Q: What is the target, and where is the site?

A: It is a helix-turn-helix transcriptional regulator from a Candidatus Lokiarchaeota archaeon, possibly just one domain. The site is mostly helical and joins a stretch near the N-terminus with another near the C-terminus.

Q: The target sequence is: METPKKLENMRKELEIISEKTRYKILLTLLASEKSLSFSRLREILPSIPENNLNYHLKILKENNFIKNEKRIGYKRSEPRSFYSLSKKSIDLFDNLGLTAVKEEFQALFKQMT

The starting binder is this nanobody: QVQLQESGGGLVQPGGSLRLSCAASGDISNLNYLGWYRQSPGKQRELVATINAFGLAFHVYSVKGRFTISRENAKNAWYLQMNSLKPEDTGVYYCHARFAGGIDSWGQGTQVTVSS

The two are predicted to dock like this:
């Protein structure tokens, strides 16, 4: 049984992930089941301006909803960012039944890409 | 085997309110979570809100601040309070329950129509 303080903290975290753009980012990462580069996220979410995408990714990272792994590729002087869901996000989605939304999005996502 | 029945749908003007109810018959002791989904004509069914066994609720961004999912602890009943309704909220609303072992139950749906 979750304590009242734990439940209140989880409610505050849900406020962070329920924002329109952050929800789209999280569902995209959930459906991909792997890390995605920043450029790939832009391709999948073209309606989100680059600065807005960066802003929301920063909020998600700072609150431990996503992980940002930097990789250095061939012929690049700057690392590329790759994003994936944290364990906290996966556990939260499972507890709220958002896994069923993942399956629905995966079907639509594959049809669109 | 749990059966779910929705009620409370109807015709309402934009800006109005409705309260949907989902009543469960049978043993709900192994319930993991309950959700409300909606489906507009020609569209895929979409999540509206969920509430888990601990009372933690999630609302999608398009209804957040306007809709509230809740559970009545003394009854096998859940509610979706829908305020500030918009024409875009029109559709058939379904309740869905997931139980331990991956067992699902769906209601048959209740129509909500938001029209001037």

How are its mutants judged?

A: Every structure and every effect on binding is a computer prediction, with nothing measured. Each mutant is made from the best design so far, the incumbent, and compared with it. Numbering is sequential along each chain, with no antibody scheme.

Q: What does N52->M do in the binder's CDR2?

A: N52 only grazes target N95 and L96, yet the mutation is predicted to be very damaging. No reliable pose emerges, and such light contacts don't explain why.

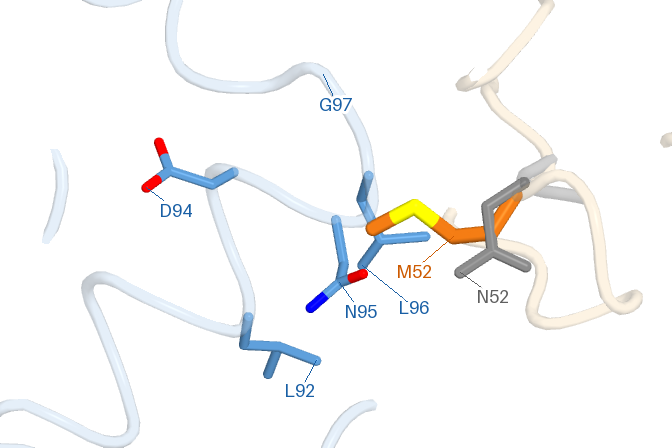
N52->M near target N95 and L96, with the old side chain gray, the new one orange and target residues blue. These views use one predicted model apiece and draw its polar contacts as dashes; the text follows the consensus of the predictions, so the two can differ.

Q: And F58->G, also in CDR2?

A: F58 lies against target L14, I17, S18, Y23, L96 and L98. Predicted affinity falls steeply, and the complex becomes uncertain. Glycine probably empties a largely hydrophobic pocket where the ring bridges both stretches of the site.

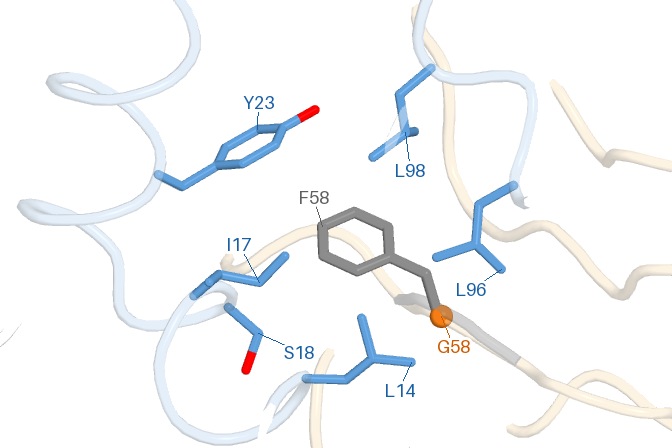
F58->G among target L14, I17, Y23 and L96.

Q: What about Y33->N in CDR1?

A: Y33 rests on target L96 and G97. The mutation is predicted to be advantageous, making this the incumbent. N33 keeps those contacts and hydrogen-bonds to the backbone of target N95 and L96, while binder R98 gains a hydrogen bond to target T99. A short amide seems well suited to this exposed backbone.

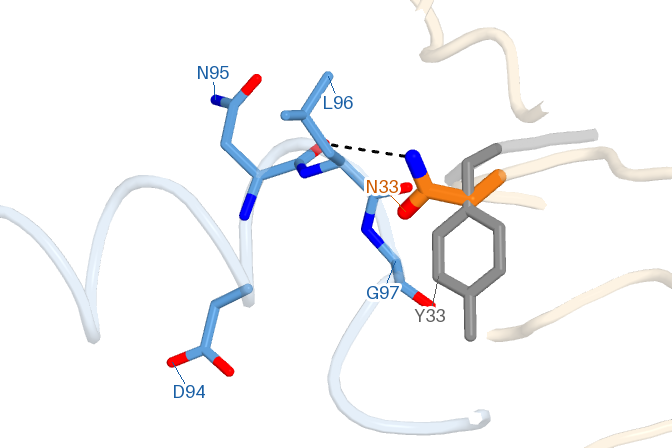
Y33->N beside target N95, L96 and G97.

Q: How does L56->I fare in CDR2?

A: L56 touches target M10, L14 and L96. Predicted affinity rises, and the mutation is carried forward. I56 meets target L7, M10 and R11, so its branching may fit that helix better. Elsewhere, binder Y37 gains a hydrogen bond to the backbone of target G97, while binder T50 trades its bond to target L96 for packing.

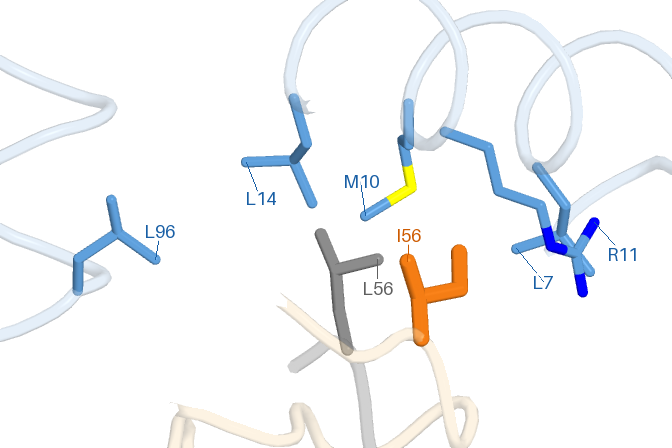
L56->I with target L7, M10, R11 and L14.

Q: What of T50->Y, R98->L and D104->P together?

A: In CDR2, T50 sits against target L96. In CDR3, R98 has a salt bridge and a backbone hydrogen bond with target D94, and D104 skims target A100. The combination is predicted to be severely damaging, with no dependable pose. Crowding or the lost charge pair could be responsible, but the effects can't be separated.

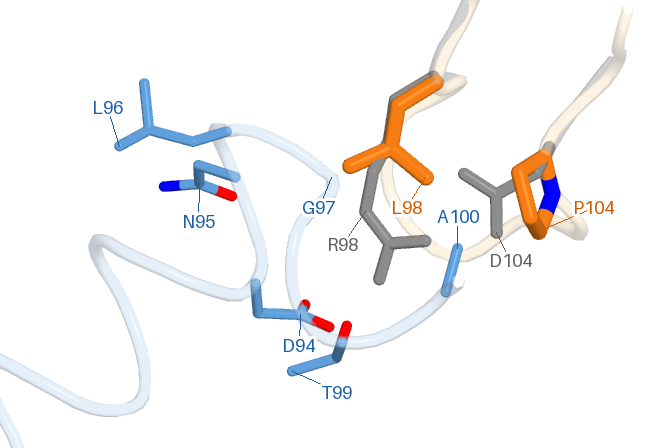
R98->L and D104->P near target D94 and A100.

Q: What happens with F54->I in CDR2?

A: F54 leans on target E2 and L7. Predicted affinity falls a long way. I54 still reaches both residues, so the contacts don't explain the loss, though a flat ring may cover them better.

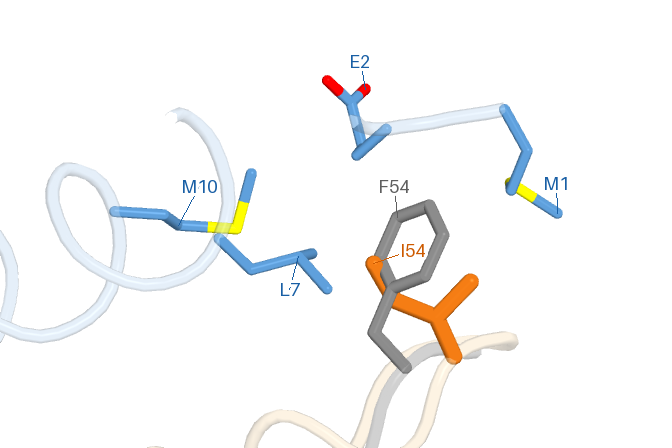
F54->I beside target E2 and L7.

Q: And T50->D?

A: T50 contacts target L96. Aspartate is predicted to be highly damaging, and the binder can't be placed with confidence. Burying a charge beside a leucine and backbone carbonyls is probably costly.

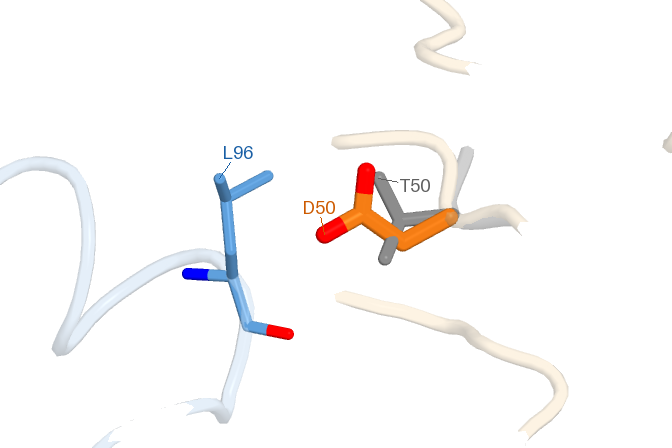
T50->D next to target L96.

Q: What about the opposite charge, T50->K?

A: From the same threonine contact with target L96, predicted affinity again falls sharply. There is no trustworthy pose, which suggests that this spot accepts neither charge.

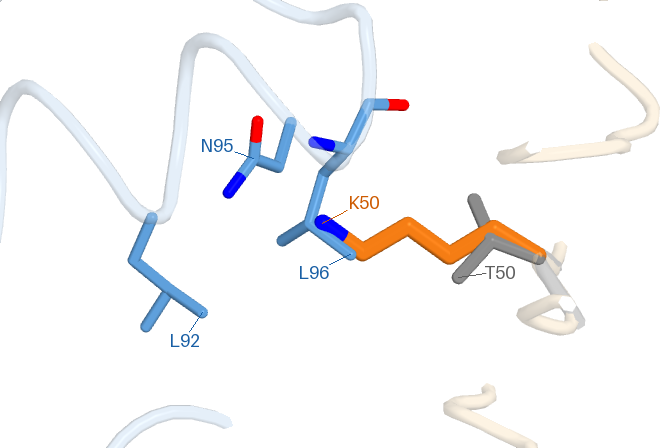
T50->K near target L92, N95 and L96.

Q: How do F54->Y, A100->P and D104->F fare together?

A: Binder F54 touches target E2 and L7, binder A100 has no lasting contact, and binder D104 brushes the target's own A100. The set is predicted to be advantageous, and all three enter the incumbent. Y54 keeps the ring's contacts and adds a hydrogen bond to target E2, while P100 and F104 find no steady partner. Binder T50 also regains its bond to the backbone of target L96. The new hydroxyl is a plausible contributor, but no mutation is isolated here.

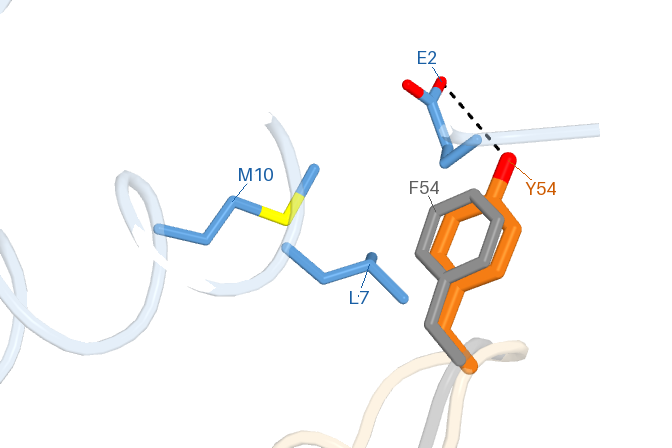
F54->Y with target E2, L7 and M10.

Q: What does I56->Y do?

A: I56 nestles against target L7, M10 and R11. Predicted affinity falls heavily. Y56 misses target R11, and binder Y54 loses both its bond to target E2 and its contact with target L7. The bulkier ring may displace its neighbour.

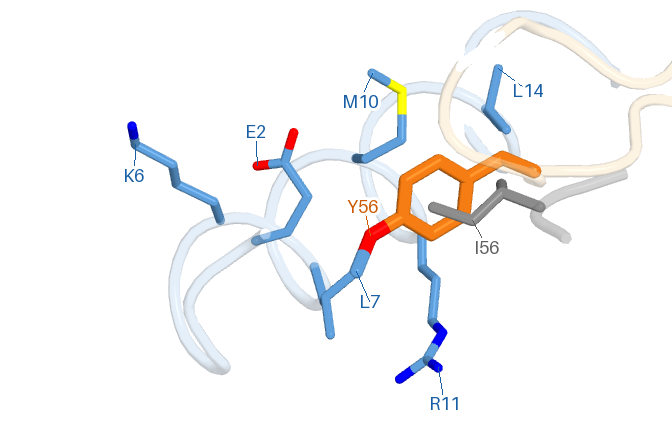
I56->Y among target L7, M10 and R11.

Q: And N33->I with T50->A and Y54->V?

A: The old residues hydrogen-bond to the target's N95 backbone, L96 backbone and E2, respectively. This mutant's predicted affinity falls far below the incumbent's. I33 lies against target N95 and L96, while A50 only grazes target L96 and V54 target L7. Losing the hydrogen bonds probably matters, though each mutation's share is unknown.

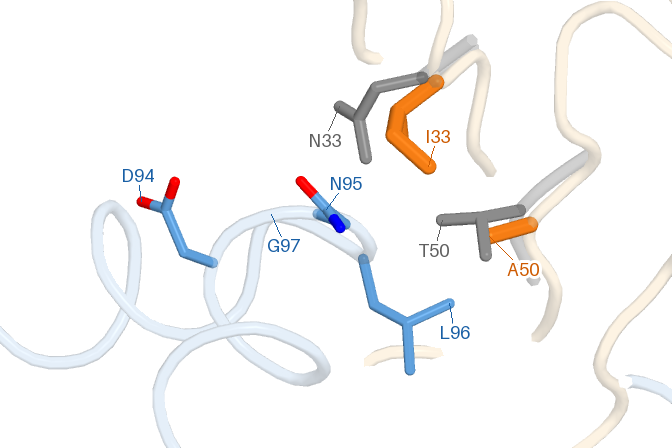
N33->I and T50->A beside target N95 and L96.

Q: What about Y54->T alone?

A: Y54 covers target E2 and L7 and bonds to the glutamate. Threonine is predicted to be very damaging. It makes no stable target contact, presumably because its hydroxyl sits on too short a side chain.

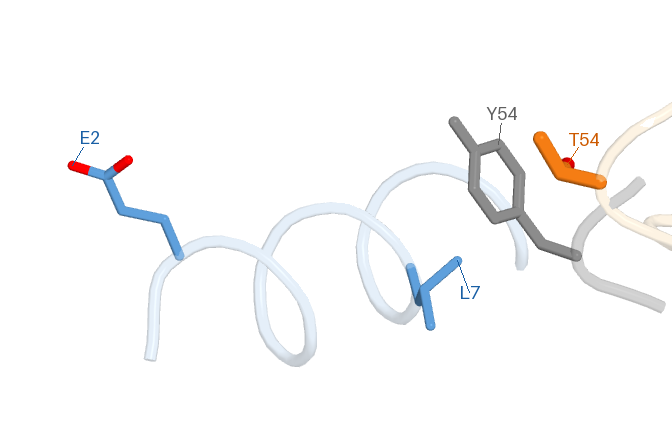
Y54->T near target E2 and L7.

Q: How does T50->M fare?

A: T50 both touches target L96 and bonds to its backbone. There is a large fall in predicted affinity. M50 keeps the contact without the bond, and binder F58 loses touch with target L96. Even an uncharged side chain seems disruptive when it is longer and lacks the hydroxyl.

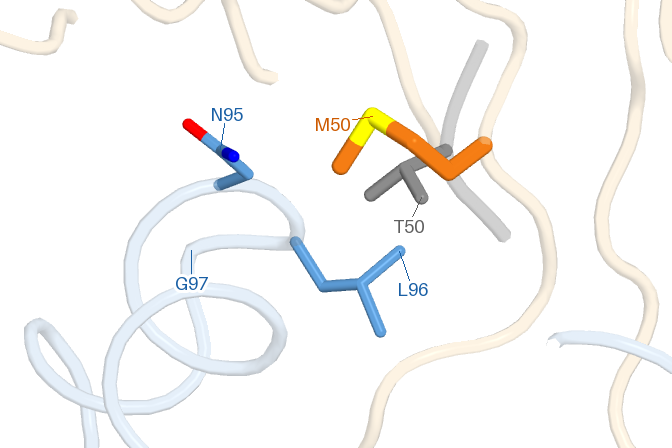
T50->M with target N95, L96 and G97.

Q: What happens with R98->Y?

A: R98 holds target D94 through a salt bridge and a backbone hydrogen bond. The mutation is predicted to be damaging, though less so than the previous one. Y98 bonds to the side chain and backbone of target D94 and also touches target N95 and G97. These additions apparently don't repay the lost salt bridge and the loss of binder T50's backbone bond to the target.

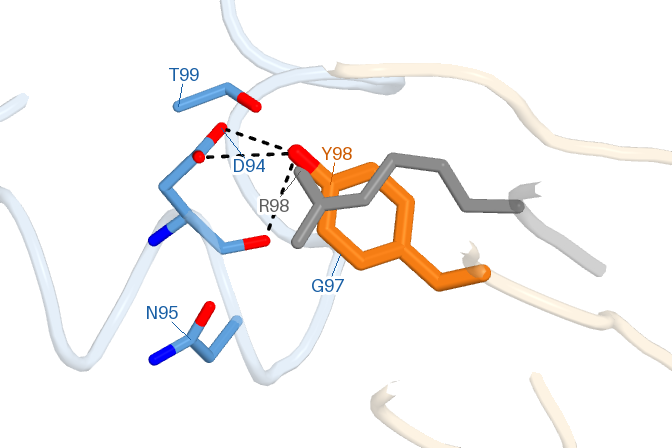
R98->Y beside target D94, N95 and G97.

Q: And T50->I, N52->S and A57->P, all in CDR2?

A: T50 bonds to the backbone of target L96, while N52 skims target M10 and A57 target L14. Predicted affinity falls drastically, and no convincing pose remains. Losing the threonine fits the earlier pattern, but the serine or a proline-stiffened backbone could also contribute.

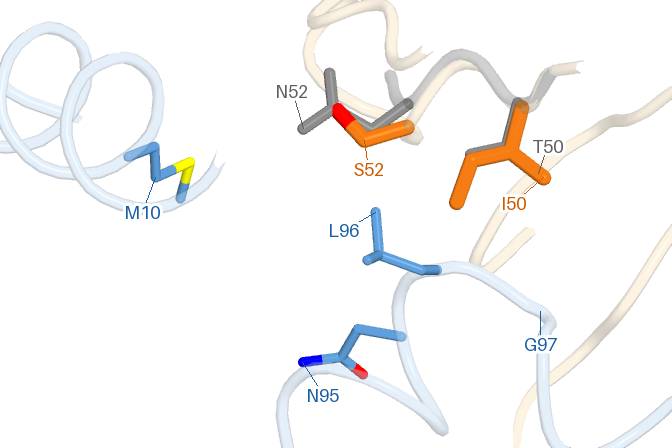
T50->I and N52->S near target M10, N95 and L96.

Q: What of N32->D, N33->V and I56->P?

A: In CDR1, N32 brushes target N95 and N33 bonds to its backbone. I56 contacts target L7, M10 and R11. Together the mutations are predicted to be strongly damaging. D32 has no steady contact, V33 makes only glancing ones, and P56 shifts from target L7 to L14. Binder Y54 also loses its bond to target E2. Proline may distort CDR2, but its effect isn't isolated.

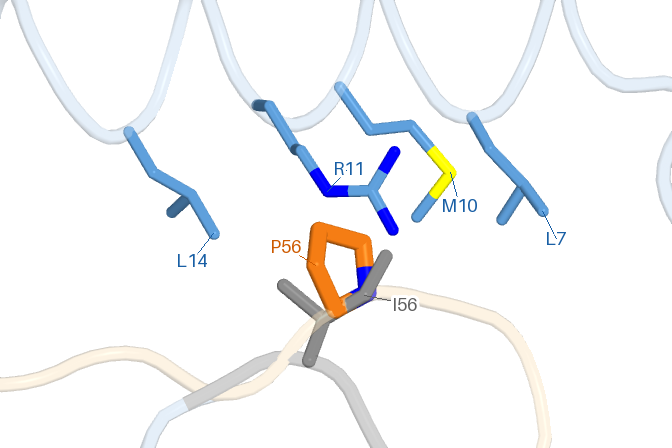
I56->P among target L7, M10, R11 and L14.

Q: What does R98->E do?

A: R98 pairs with target D94. With the charge reversed, predicted affinity falls steeply and the binder has no reliable placement. Repulsion between the carboxylates is the likely cause.

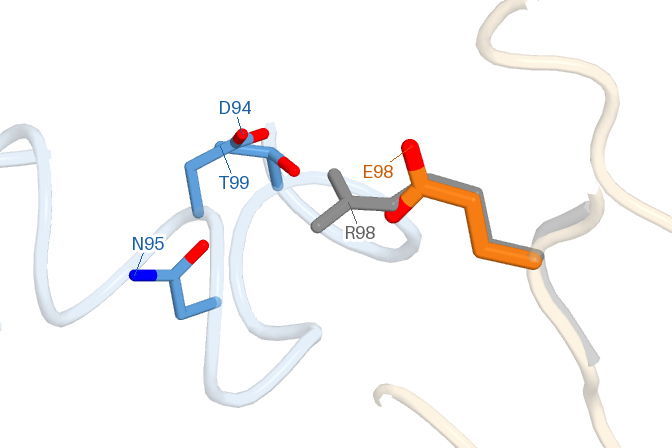
R98->E near target D94, N95 and T99.

Q: And N33->V by itself?

A: N33 bonds to the backbone of target N95. Valine is predicted to be damaging. It touches that residue without bonding, and binder T50 loses its bond to target L96, so the amide may support a small polar network. The loss is milder than when N32->D and I56->P accompany it, suggesting that those add harm.

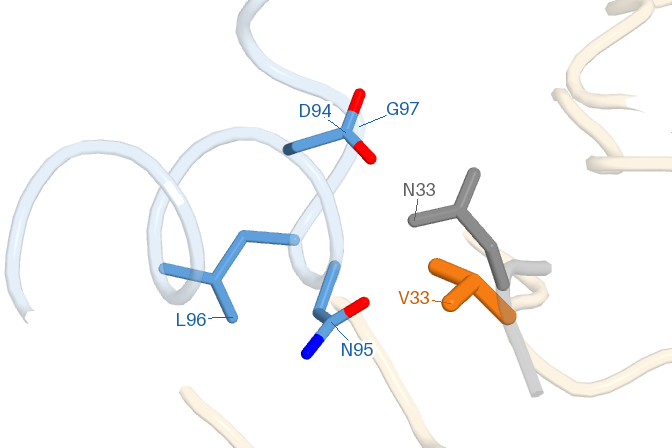
N33->V beside target N95 and L96.

Q: How does I56->R fare?

A: I56 rests on target L7, M10 and R11. Arginine is predicted to be severely damaging, leaving the pose unresolved. A long, positive side chain probably suits neither the hydrophobic patch nor the nearby target R11.

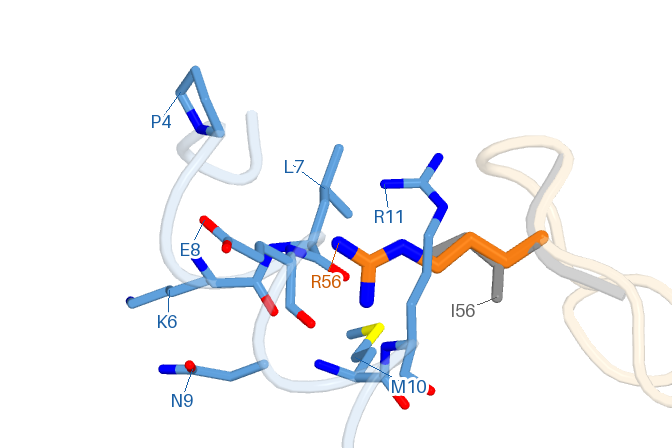
I56->R with target L7, M10 and R11.

Q: Which design comes out best overall?

A: The incumbent carrying Y33->N, F54->Y, L56->I, A100->P and D104->F, whose predicted affinity is far above the starting design's.

Its sequence is: QVQLQESGGGLVQPGGSLRLSCAASGDISNLNNLGWYRQSPGKQRELVATINAYGIAFHVYSVKGRFTISRENAKNAWYLQMNSLKPEDTGVYYCHARFPGGIFSWGQGTQVTVSS

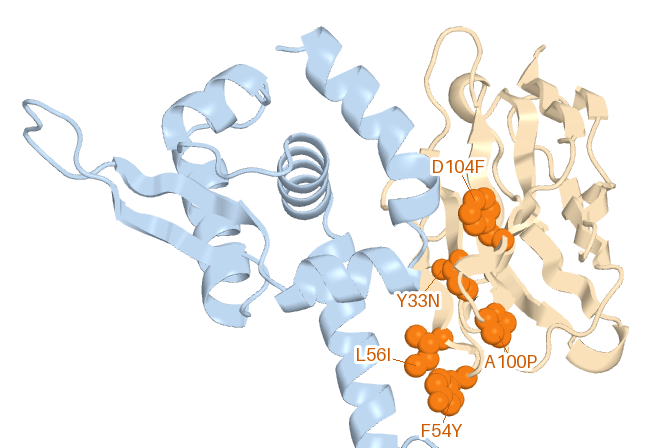
The whole final complex, with the target pale blue, the binder pale orange and side chains that differ from the start as orange spheres.

Q: What does this target want from a binder?

A: The predictions favor a hydrophobic centre supplied by CDR2, with F58 bridging both stretches of the site and a compact, branched I56 against target L7, M10 and R11. Binder position 54 does best with an aromatic ring reaching target E2 and L7.

Beside that centre, they favor small, neutral hydrogen bonders, N33 and T50, facing the backbone of target N95 and L96, and a positive R98 opposite target D94. The framework extends the modelled interface, with Y37 at target G97, R45 at target E104, Y61 at target Y23 and K64 at target E15, although no mutant tests these.

In the binder, the predictions argue against removing the rings at 54 or 58, adding charge or bulk at 50, and placing methionine at 52, valine at 33, or tyrosine or arginine at 56. At 98, they disfavor losing the positive charge, and reversing it even more.